The target was a bacterial DUF4160 domain-containing protein: MPTVMRIHGYRFFFYSNEGSEPPHVHVEHAGMIAKFWLAPVESAGRSAFDARRIRLLETIVARHEFLILEAWHEHSDR

The starting binder was a nanobody (VHH): QVQLVESGGALVQPGGSLRLSCAASGFSLSDKGTRWYRQAPGKEREWVAGMSRDGRKISYEDSVKGRFTISRDDARNTVYLQMNSLKPEDTAVYYCNVVDGSSYWGQGTQVTVSS

Folding the sequences together gives this model.
Amino acid sequence: MPTVMRIHGYRFFFYSNEGSEPPHVHVEHAGMIAKFWLAPVESAGRSAFDARRIRLLETIVARHEFLILEAWHEHSDR
Amino acid sequence: QVQLVESGGALVQPGGSLRLSCAASGFSLSDKGTRWYRQAPGKEREWVAGMSRDGRKISYEDSVKGRFTISRDDARNTVYLQMNSLKPEDTAVYYCNVVDGSSYWGQGTQVTVSS
């Protein structure tokens, strides 16, 4: 599960290749995980994080979207 | 049964226009993220355009900005890709993709731009 980046104790990472899924990133902190679709960035739905935290994380993912997309394509090609 | 069916792909001359459609059945598009991808022969599938579930965030791959427009008609449960000023390098199979908690792909529609 390669880590893309760590910001303020949040770990941004990919699981093993899902094959057919479009670009996305997972974010974990304190045992909680959220998923965000890319292009454009948007939460994939239900998570243990509250709505305020999801909006914050969405903003962070959007700020770093180019880097995350580059990492996604390198990860998926492997 | 959830289905996405793309249509509108055709053979067109350079400079021409096409509108692709992606009709959804078995679920509503009105609360789903939508994307268009394309795949040219011998190349990997690449992102073209995307729209957030509420329609407020829209983004395009650099090479299609100003030429392609993504839109959604909730009453017809259909997402569109208007393609103008088509070039030979736009030749590809175009795929519709829908996301919420999971993701769904259509079967694709062929666009060929050739003189």
């Amino acid at each position: 599960m390669p880590t893309v980046m760590r910001i303020h104790g949040y770990r941004f990472f990919f699981y093993s290749n899902e094959g057919s899924e479009p670009p996305h990133v997972h974010v974990e902190h304190a045992g909680m995980i959220a998923k965000f679709w890319l292009a454009p960035v948007e939460s994939a739905g239900r998570s243990a994080f509250d709505a305020r935290r999801i909006r914050l994380l969405e903003t962070i993912v959007a700020r770093h979207e180019f880097l995350i997309l580059e990492a996604w394509h390198e990860h998926s090609d492997r | 049964q959830v289905q996405l069916v793309e249509s509108g792909g055709a053979l067109v001359q350079p400079g021409g226009s096409l509108r692709l459609s992606c009709a959804a059945s078995g679920f509503s598009l009105s609360d789903k993220g939508t994307r268009w991808y394309r795949q040219a022969p011998g190349k990997e599938r690449e992102w073209v355009a995307g729209m957030s579930r509420d329609g407020r965030k829209i983004s395009y791959e650099d090479s299609v900005k100003g030429r392609f427009t993504i839109s959604r008609d909730d009453a017809r449960n259909t997402v569109y890709l208007q393609m103008n000023s088509l070039k030979p390098e736009d030749t590809a199979v175009y795929y519709c993709n829908v996301v919420d908690g999971s993701s769904y792909w259509g079967q694709g529609t062929q666009v060929t731009v050739s003189s």

The site centered on target residues 37 to 44, a stretch of strand and loop with an aromatic ring at W37, small nonpolar surfaces at A39 and P40, and an acid at E42. The target loop from S20 to P23 completed it. The nanobody met this surface with all three CDRs and with its framework: binder Y37 lay against target P22 and P23, W47 against target A39, and W105 against target P22. Numbering runs sequentially along each chain, not by an antibody scheme.

All structures and binding effects described here were computed, and none was measured in a laboratory. Each variant was compared with the baseline, the best design up to that point, beginning with the starting nanobody.

## Variant 1: K32Y+V99H

Binder K32, in CDR1, had no stable contact with the target, while V99, in CDR3, rested against target W37. The pair came out far behind in the prediction and was dropped. No reliable binding pose emerged. A larger, polar histidine may have fitted poorly beside the tryptophan, but the effects of the two substitutions could not be separated.

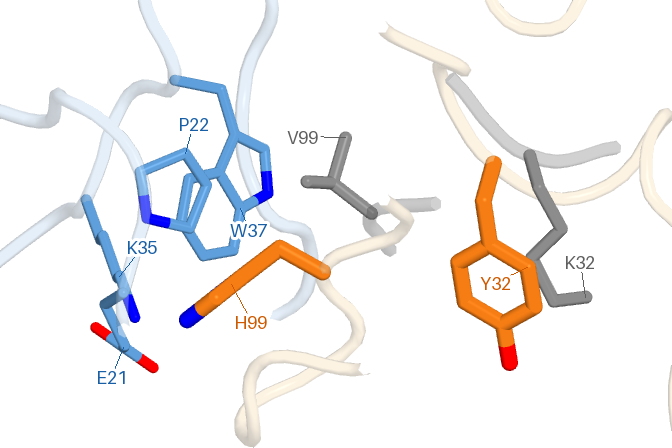
K32Y+V99H overlaid on the baseline pose near target P22 and W37, with old side chains in gray, new ones in orange and target residues in blue. Only one of the repeated predictions is pictured each time, with dashes for its possible hydrogen bonds; the description keeps to bonds found in a majority of the models.

## Variant 2: R53P

In CDR2, binder R53 lay along target E42, formed a salt bridge and a backbone hydrogen bond with it, and also bonded to the backbone of target S43. The calculation strongly disfavored proline and could not place the binder with confidence. Proline has neither a charge nor a backbone NH, and it restricts loop geometry, so it probably could not sustain these polar contacts.

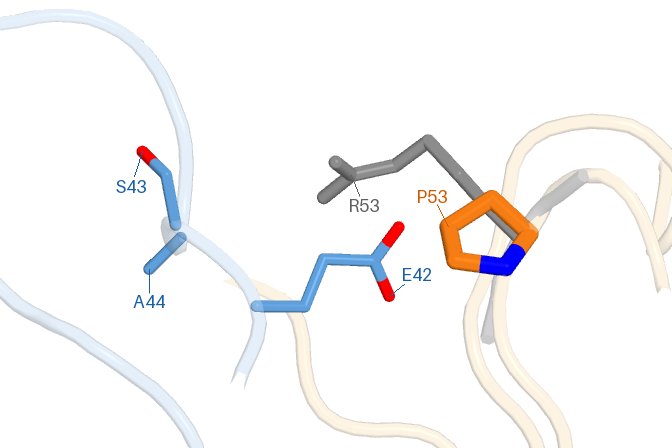
R53P overlaid on the baseline pose beside target E42, S43 and A44.

## Variant 3: G50D

Binder G50, in CDR2, only grazed target A39 and P40. With aspartate, the design fell far behind in the prediction and had no dependable pose. Glycine probably left room for this nonpolar patch, whereas a carboxylate would crowd it and give up water without gaining a charged partner.

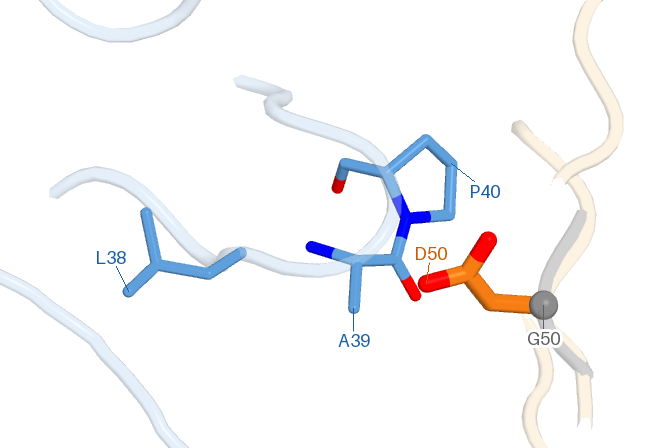
G50D overlaid on the baseline pose beside target L38, A39 and P40.

## Variant 4: V99L

Leucine lengthened the binder side chain that lay against target W37. It was disfavored by the calculation. L99 reached both W37 and P22 on the target, and binder G101 gained a backbone hydrogen bond to target K35. However, binder D100 lost its backbone hydrogen bond to W37, and W105 lost its packing on P22. The extra reach seems to have come at the expense of neighboring contacts.

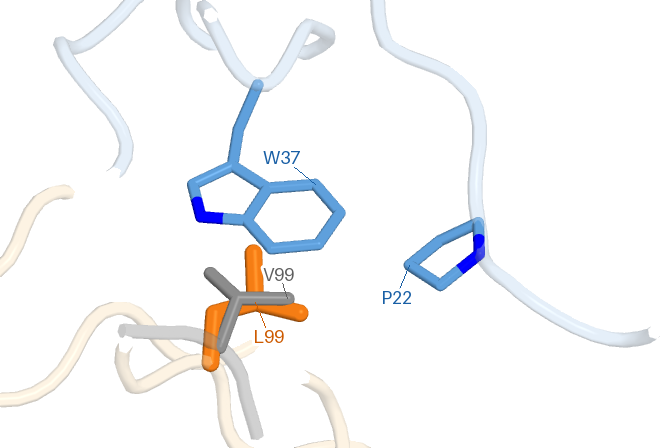
V99L with target P22 and W37.

## Variant 5: G33Y+S52N

Binder G33, in CDR1, brushed target E42, and S52, in CDR2, lightly touched P40 and E42. This variant came out behind in the prediction.

Y33 packed against target W37, A39 and P40 and hydrogen-bonded to E42 and the P40 backbone, while N52 lay on P40 and also bonded to E42. But the pose shifted. The binder picked up contacts with target L69 and H73, while its R35, W47 and R53 lost hydrogen bonds to target P40, A39 and E42, respectively. The new contacts apparently did not repay the loss of the original alignment.

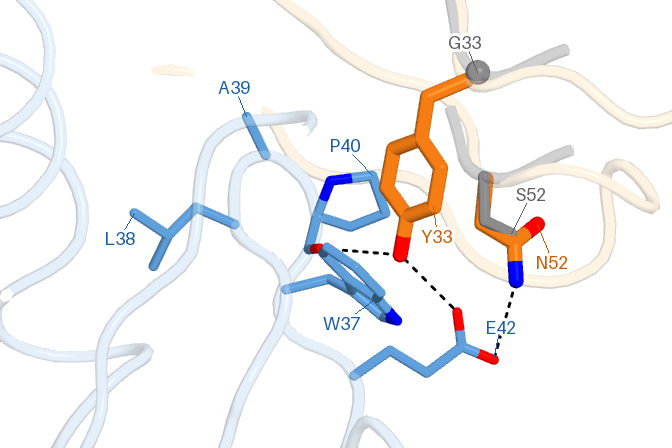
G33Y+S52N near target W37, P40 and E42, with the old binder overlaid on the new pose.

## Variant 6: R35L

From CDR1, binder R35 hydrogen-bonded to the backbone of target L38 and P40. Leucine was heavily disfavored by the calculation, which found no convincing pose. A hydrocarbon side chain cannot donate hydrogen bonds, so the target's carbonyls probably lost their partner.

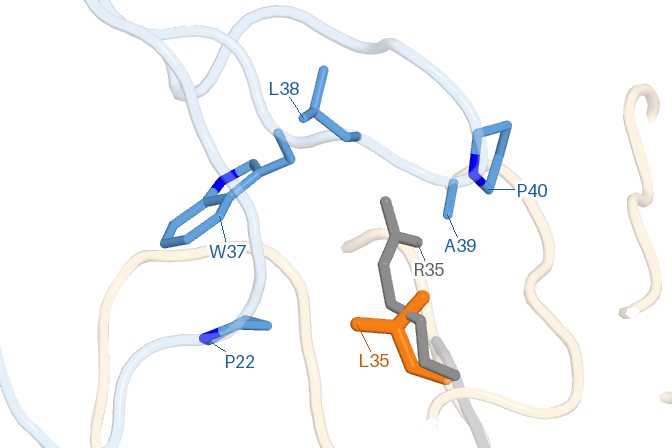
R35L overlaid on the baseline pose beside target L38, A39 and P40.

## Variant 7: V99A

Alanine trimmed the binder valine facing target W37 to a methyl group. The prediction put it behind the baseline. A99 still touched W37 and made a backbone hydrogen bond to it, and binder S59 gained contact with target P40. Yet CDR3 lost the packing of N97 on target P22 and the hydrogen bonds from D100 to W37 and from G101 to A44. Valine may have helped to position the whole loop.

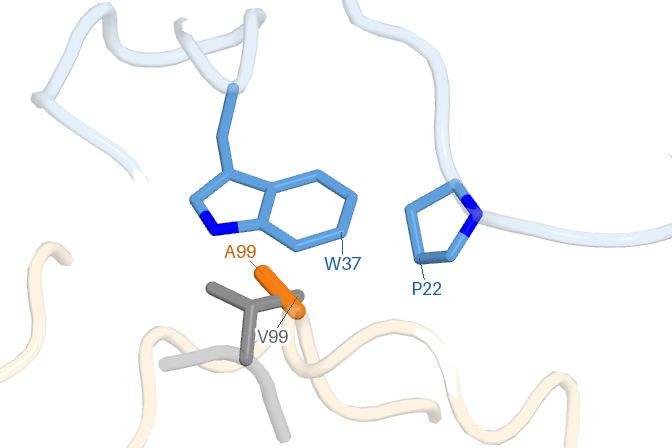
V99A with target P22 and W37.

## Variant 8: V99I

Isoleucine kept the branched shape of binder V99, the residue against target W37, and added one carbon. It came out far behind in the prediction, without a trustworthy pose. A tight fit is a plausible cause, although the contacts did not explain why isoleucine fared worse than the equally large leucine.

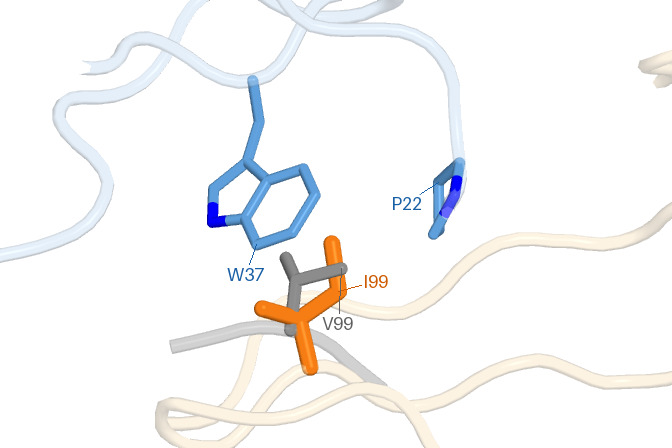
V99I with target P22 and W37.

## Variant 9: N97F

Binder N97, at the base of CDR3, sat against target P22. The calculation disfavored phenylalanine here. F97 kept that contact and binder S59 gained one with target A39, but S103 left P22, and W47 and D100 lost their hydrogen bonds to target A39 and W37. Aromatic rings often stack well on proline, but this one probably displaced its neighbors.

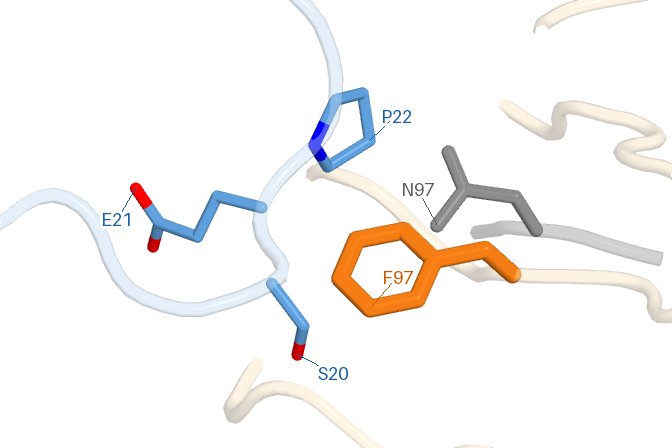
N97F with target S20, E21 and P22.

## Variant 10: R53K+S102G

Binder R53 engaged target E42 and S43, whereas S102, in CDR3, only skimmed target W37. Together the substitutions came out behind in the prediction. K53 kept the packing and backbone hydrogen bond with E42 but lost the salt bridge and the bond to S43. G102 made only glancing contact with target E21 and W37. Lysine may have lacked the reach and multiple donors of arginine, though a more flexible CDR3 could also have contributed.

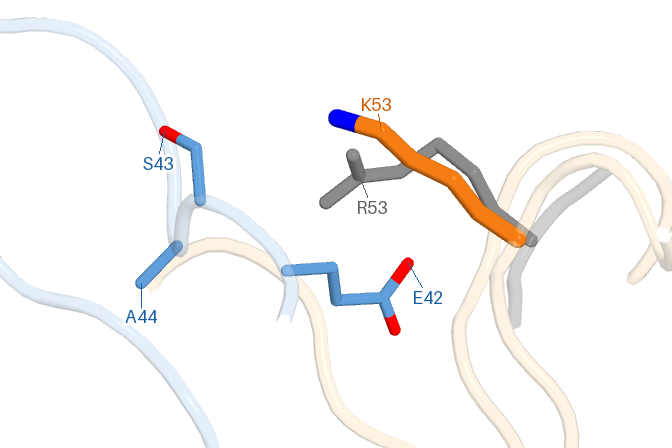
R53K with target E42, S43 and A44.

## Variant 11: G33N

Asparagine added a small polar side chain at binder G33, which had been in slight contact with target E42. The calculation disfavored it by a wide margin, and no reliable pose was found. The position may depend on glycine's backbone freedom. Size alone was a poor explanation, since the larger tyrosine had retained a pose, albeit a shifted one, when paired with S52N.

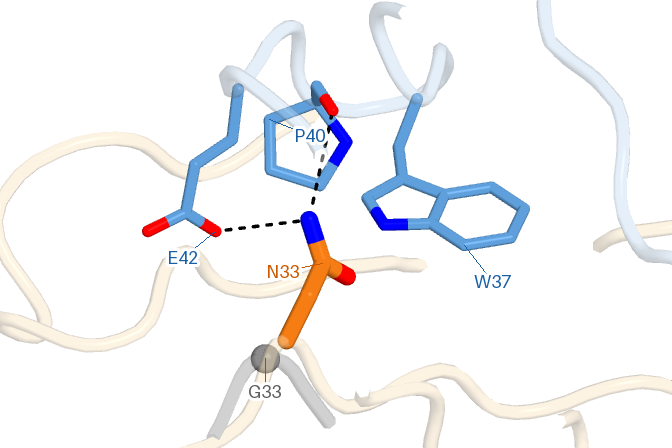
G33N with target W37, P40 and E42.

## Variant 12: R35A

Alanine removed most of the binder side chain that bonded to the backbone of target L38 and P40. The design landed far behind in the prediction and could not be positioned confidently. Since both alanine and leucine fared badly, the likely requirement was arginine's long, hydrogen-bonding side chain.

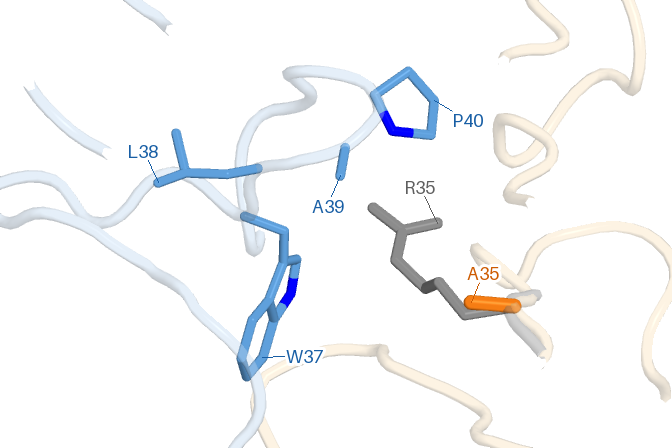
R35A overlaid on the baseline pose beside target L38, A39 and P40.

## Variant 13: K57H+D100E

Binder K57, in CDR2, lay on target P40, bonded to the V41 backbone and formed a salt bridge with target E58. Binder D100 made a backbone hydrogen bond to target W37. The combination was strongly disfavored by the calculation and gave no credible pose. Shorter and mostly uncharged, histidine may have missed lysine's partners, or glutamate may have disturbed CDR3. Neither was tested alone.

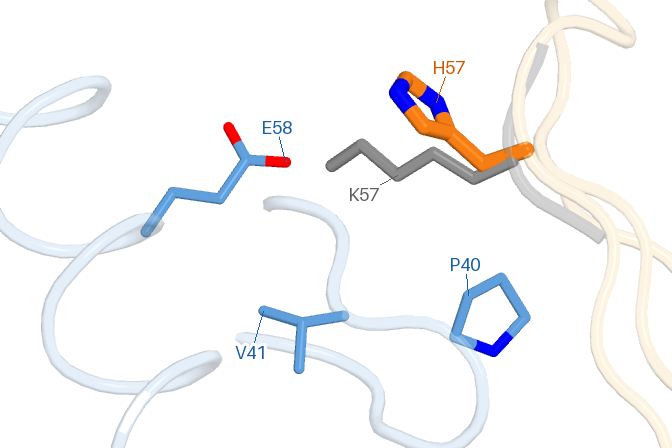
K57H overlaid on the baseline pose beside target P40, V41 and E58.

## Variant 14: V99W

Tryptophan put a large double ring in place of the binder valine against target W37. This came out far behind in the prediction, with the pose left uncertain. The ring probably exceeded the available space, consistent with the results for the smaller enlargements at this position.

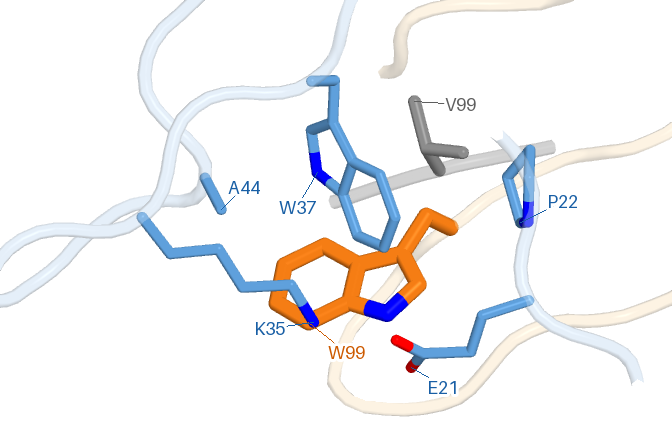
V99W overlaid on the baseline pose near target P22, K35 and W37.

## Variant 15: D54K+V99I

Binder D54, in CDR2, made no lasting target contact, and V99 packed against target W37. The calculation strongly disfavored the pair and did not settle on a pose. V99I alone had behaved the same way, so the result showed only that reversing the charge at position 54 did not rescue it.

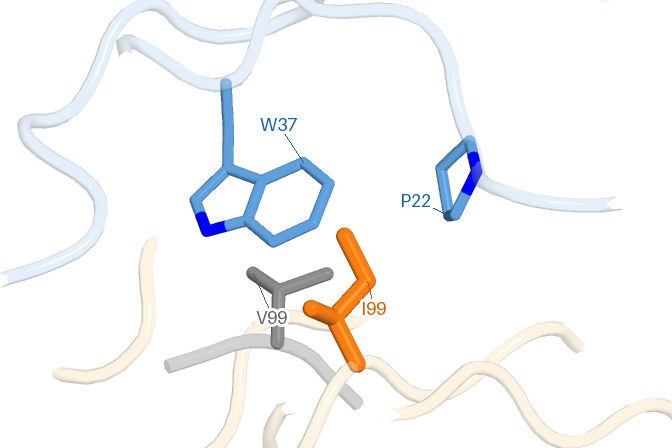
V99I with target P22 and W37.

## Variant 16: S59K+G101T

Binder S59, in CDR2, made faint contact with target A39 and P40, and G101, in CDR3, shared a backbone-to-backbone hydrogen bond with target A44. This variant came out ahead in the prediction and became the baseline, carrying both substitutions forward.

K59 packed on P40 and formed a salt bridge with target E65, while T101 only brushed target K35, W37 and A44. Lysine suited its surroundings, with a hydrocarbon stem for the proline and a charged tip for the acid. That is a plausible source of the gain, but neither substitution was isolated.

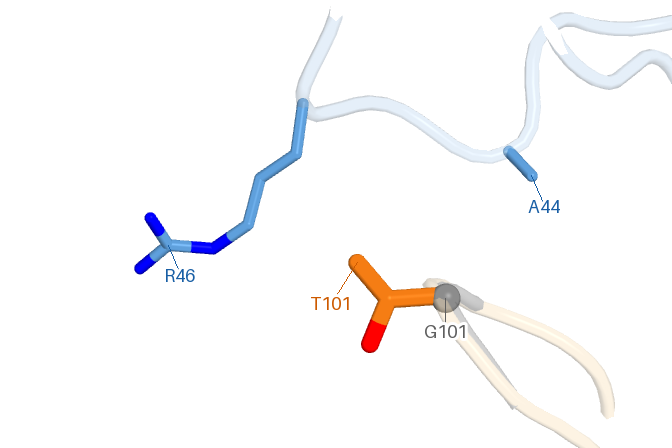
G101T with target A44 and R46.

## Variant 17: S52I

In the new baseline, binder S52 still had only slight contact with target P40 and E42. Isoleucine was favored by the calculation and was kept. I52 packed against both residues, although binder R53 lost its packing on E42 and K57 lost its salt bridge with target E58. Covering the proline ring and the nonpolar stem of the glutamate probably outweighed those losses.

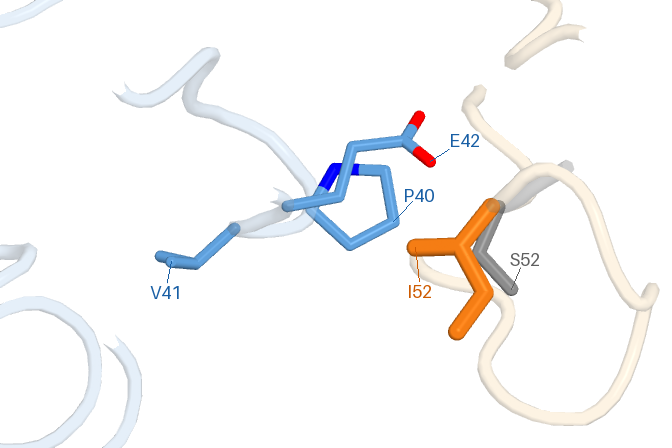
S52I with target P40, V41 and E42.

## Variant 18: V99I+S103T

Binder V99 lay against target W37, and S103, also in CDR3, against both P22 and W37. The pair came out far behind in the prediction and was discarded. This time a pose was obtained: I99 still packed on W37, but T103 touched only P22. The added methyl groups may have unsettled the loop, though this small contact change did not explain so large a drop, and V99I had already fared badly alone.

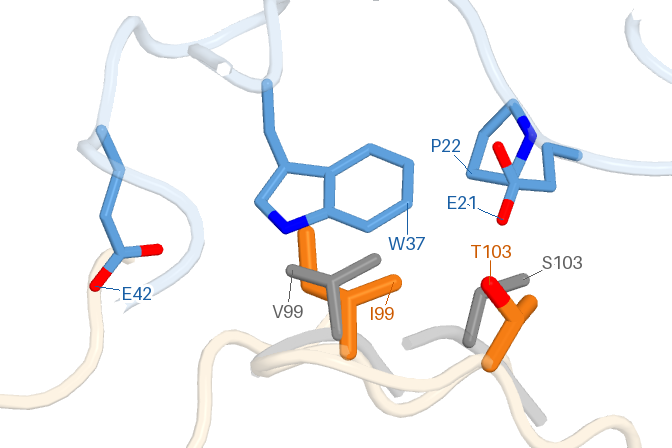
V99I+S103T with target E21, P22, W37 and E42.

## What this target wanted

The best design was variant 17, carrying S52I+S59K+G101T: QVQLVESGGALVQPGGSLRLSCAASGFSLSDKGTRWYRQAPGKEREWVAGMIRDGRKIKYEDSVKGRFTISRDDARNTVYLQMNSLKPEDTAVYYCNVVDTSSYWGQGTQVTVSS

It came out far ahead of the starting nanobody in the prediction, with moderate confidence in the modelled interface. In this final model, binder T101 made the backbone hydrogen bond with target A44 and packed on R46, and binder R35 also formed a salt bridge with target E42.

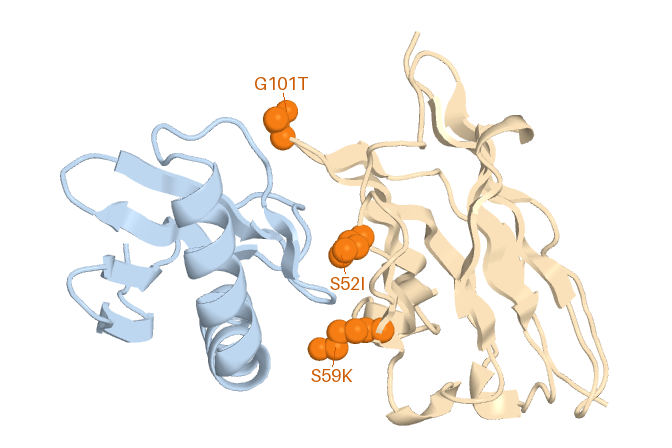
The whole final complex, with the target in pale blue, the binder in pale orange and side chains that differ from the start as orange spheres.

The predictions favored a binder that held the target's L38 to S43 stretch through hydrogen bonds and positive charge, with arginine at binder positions 35 and 53. Around target P40, they favored filling lightly used space with a nonpolar isoleucine at 52 and, in combination with T101, a lysine at 59 that reached target E65. Binder K57 also packed on P40.

Against target W37 and P22, the calculation preferred compact CDR3 side chains: valine over every larger or smaller replacement tried at 99, and asparagine over phenylalanine at 97. Binder Y37, W47 and W105 supplied aromatic packing but were never varied, nor was binder E44, which remained near the like charge of target D77.

The predictions argued against removing either arginine, placing an acid at binder G50, replacing G33 with asparagine, or enlarging V99. New contacts tended not to pay when they cost the existing hydrogen bonds along the target's W37 to E42 segment.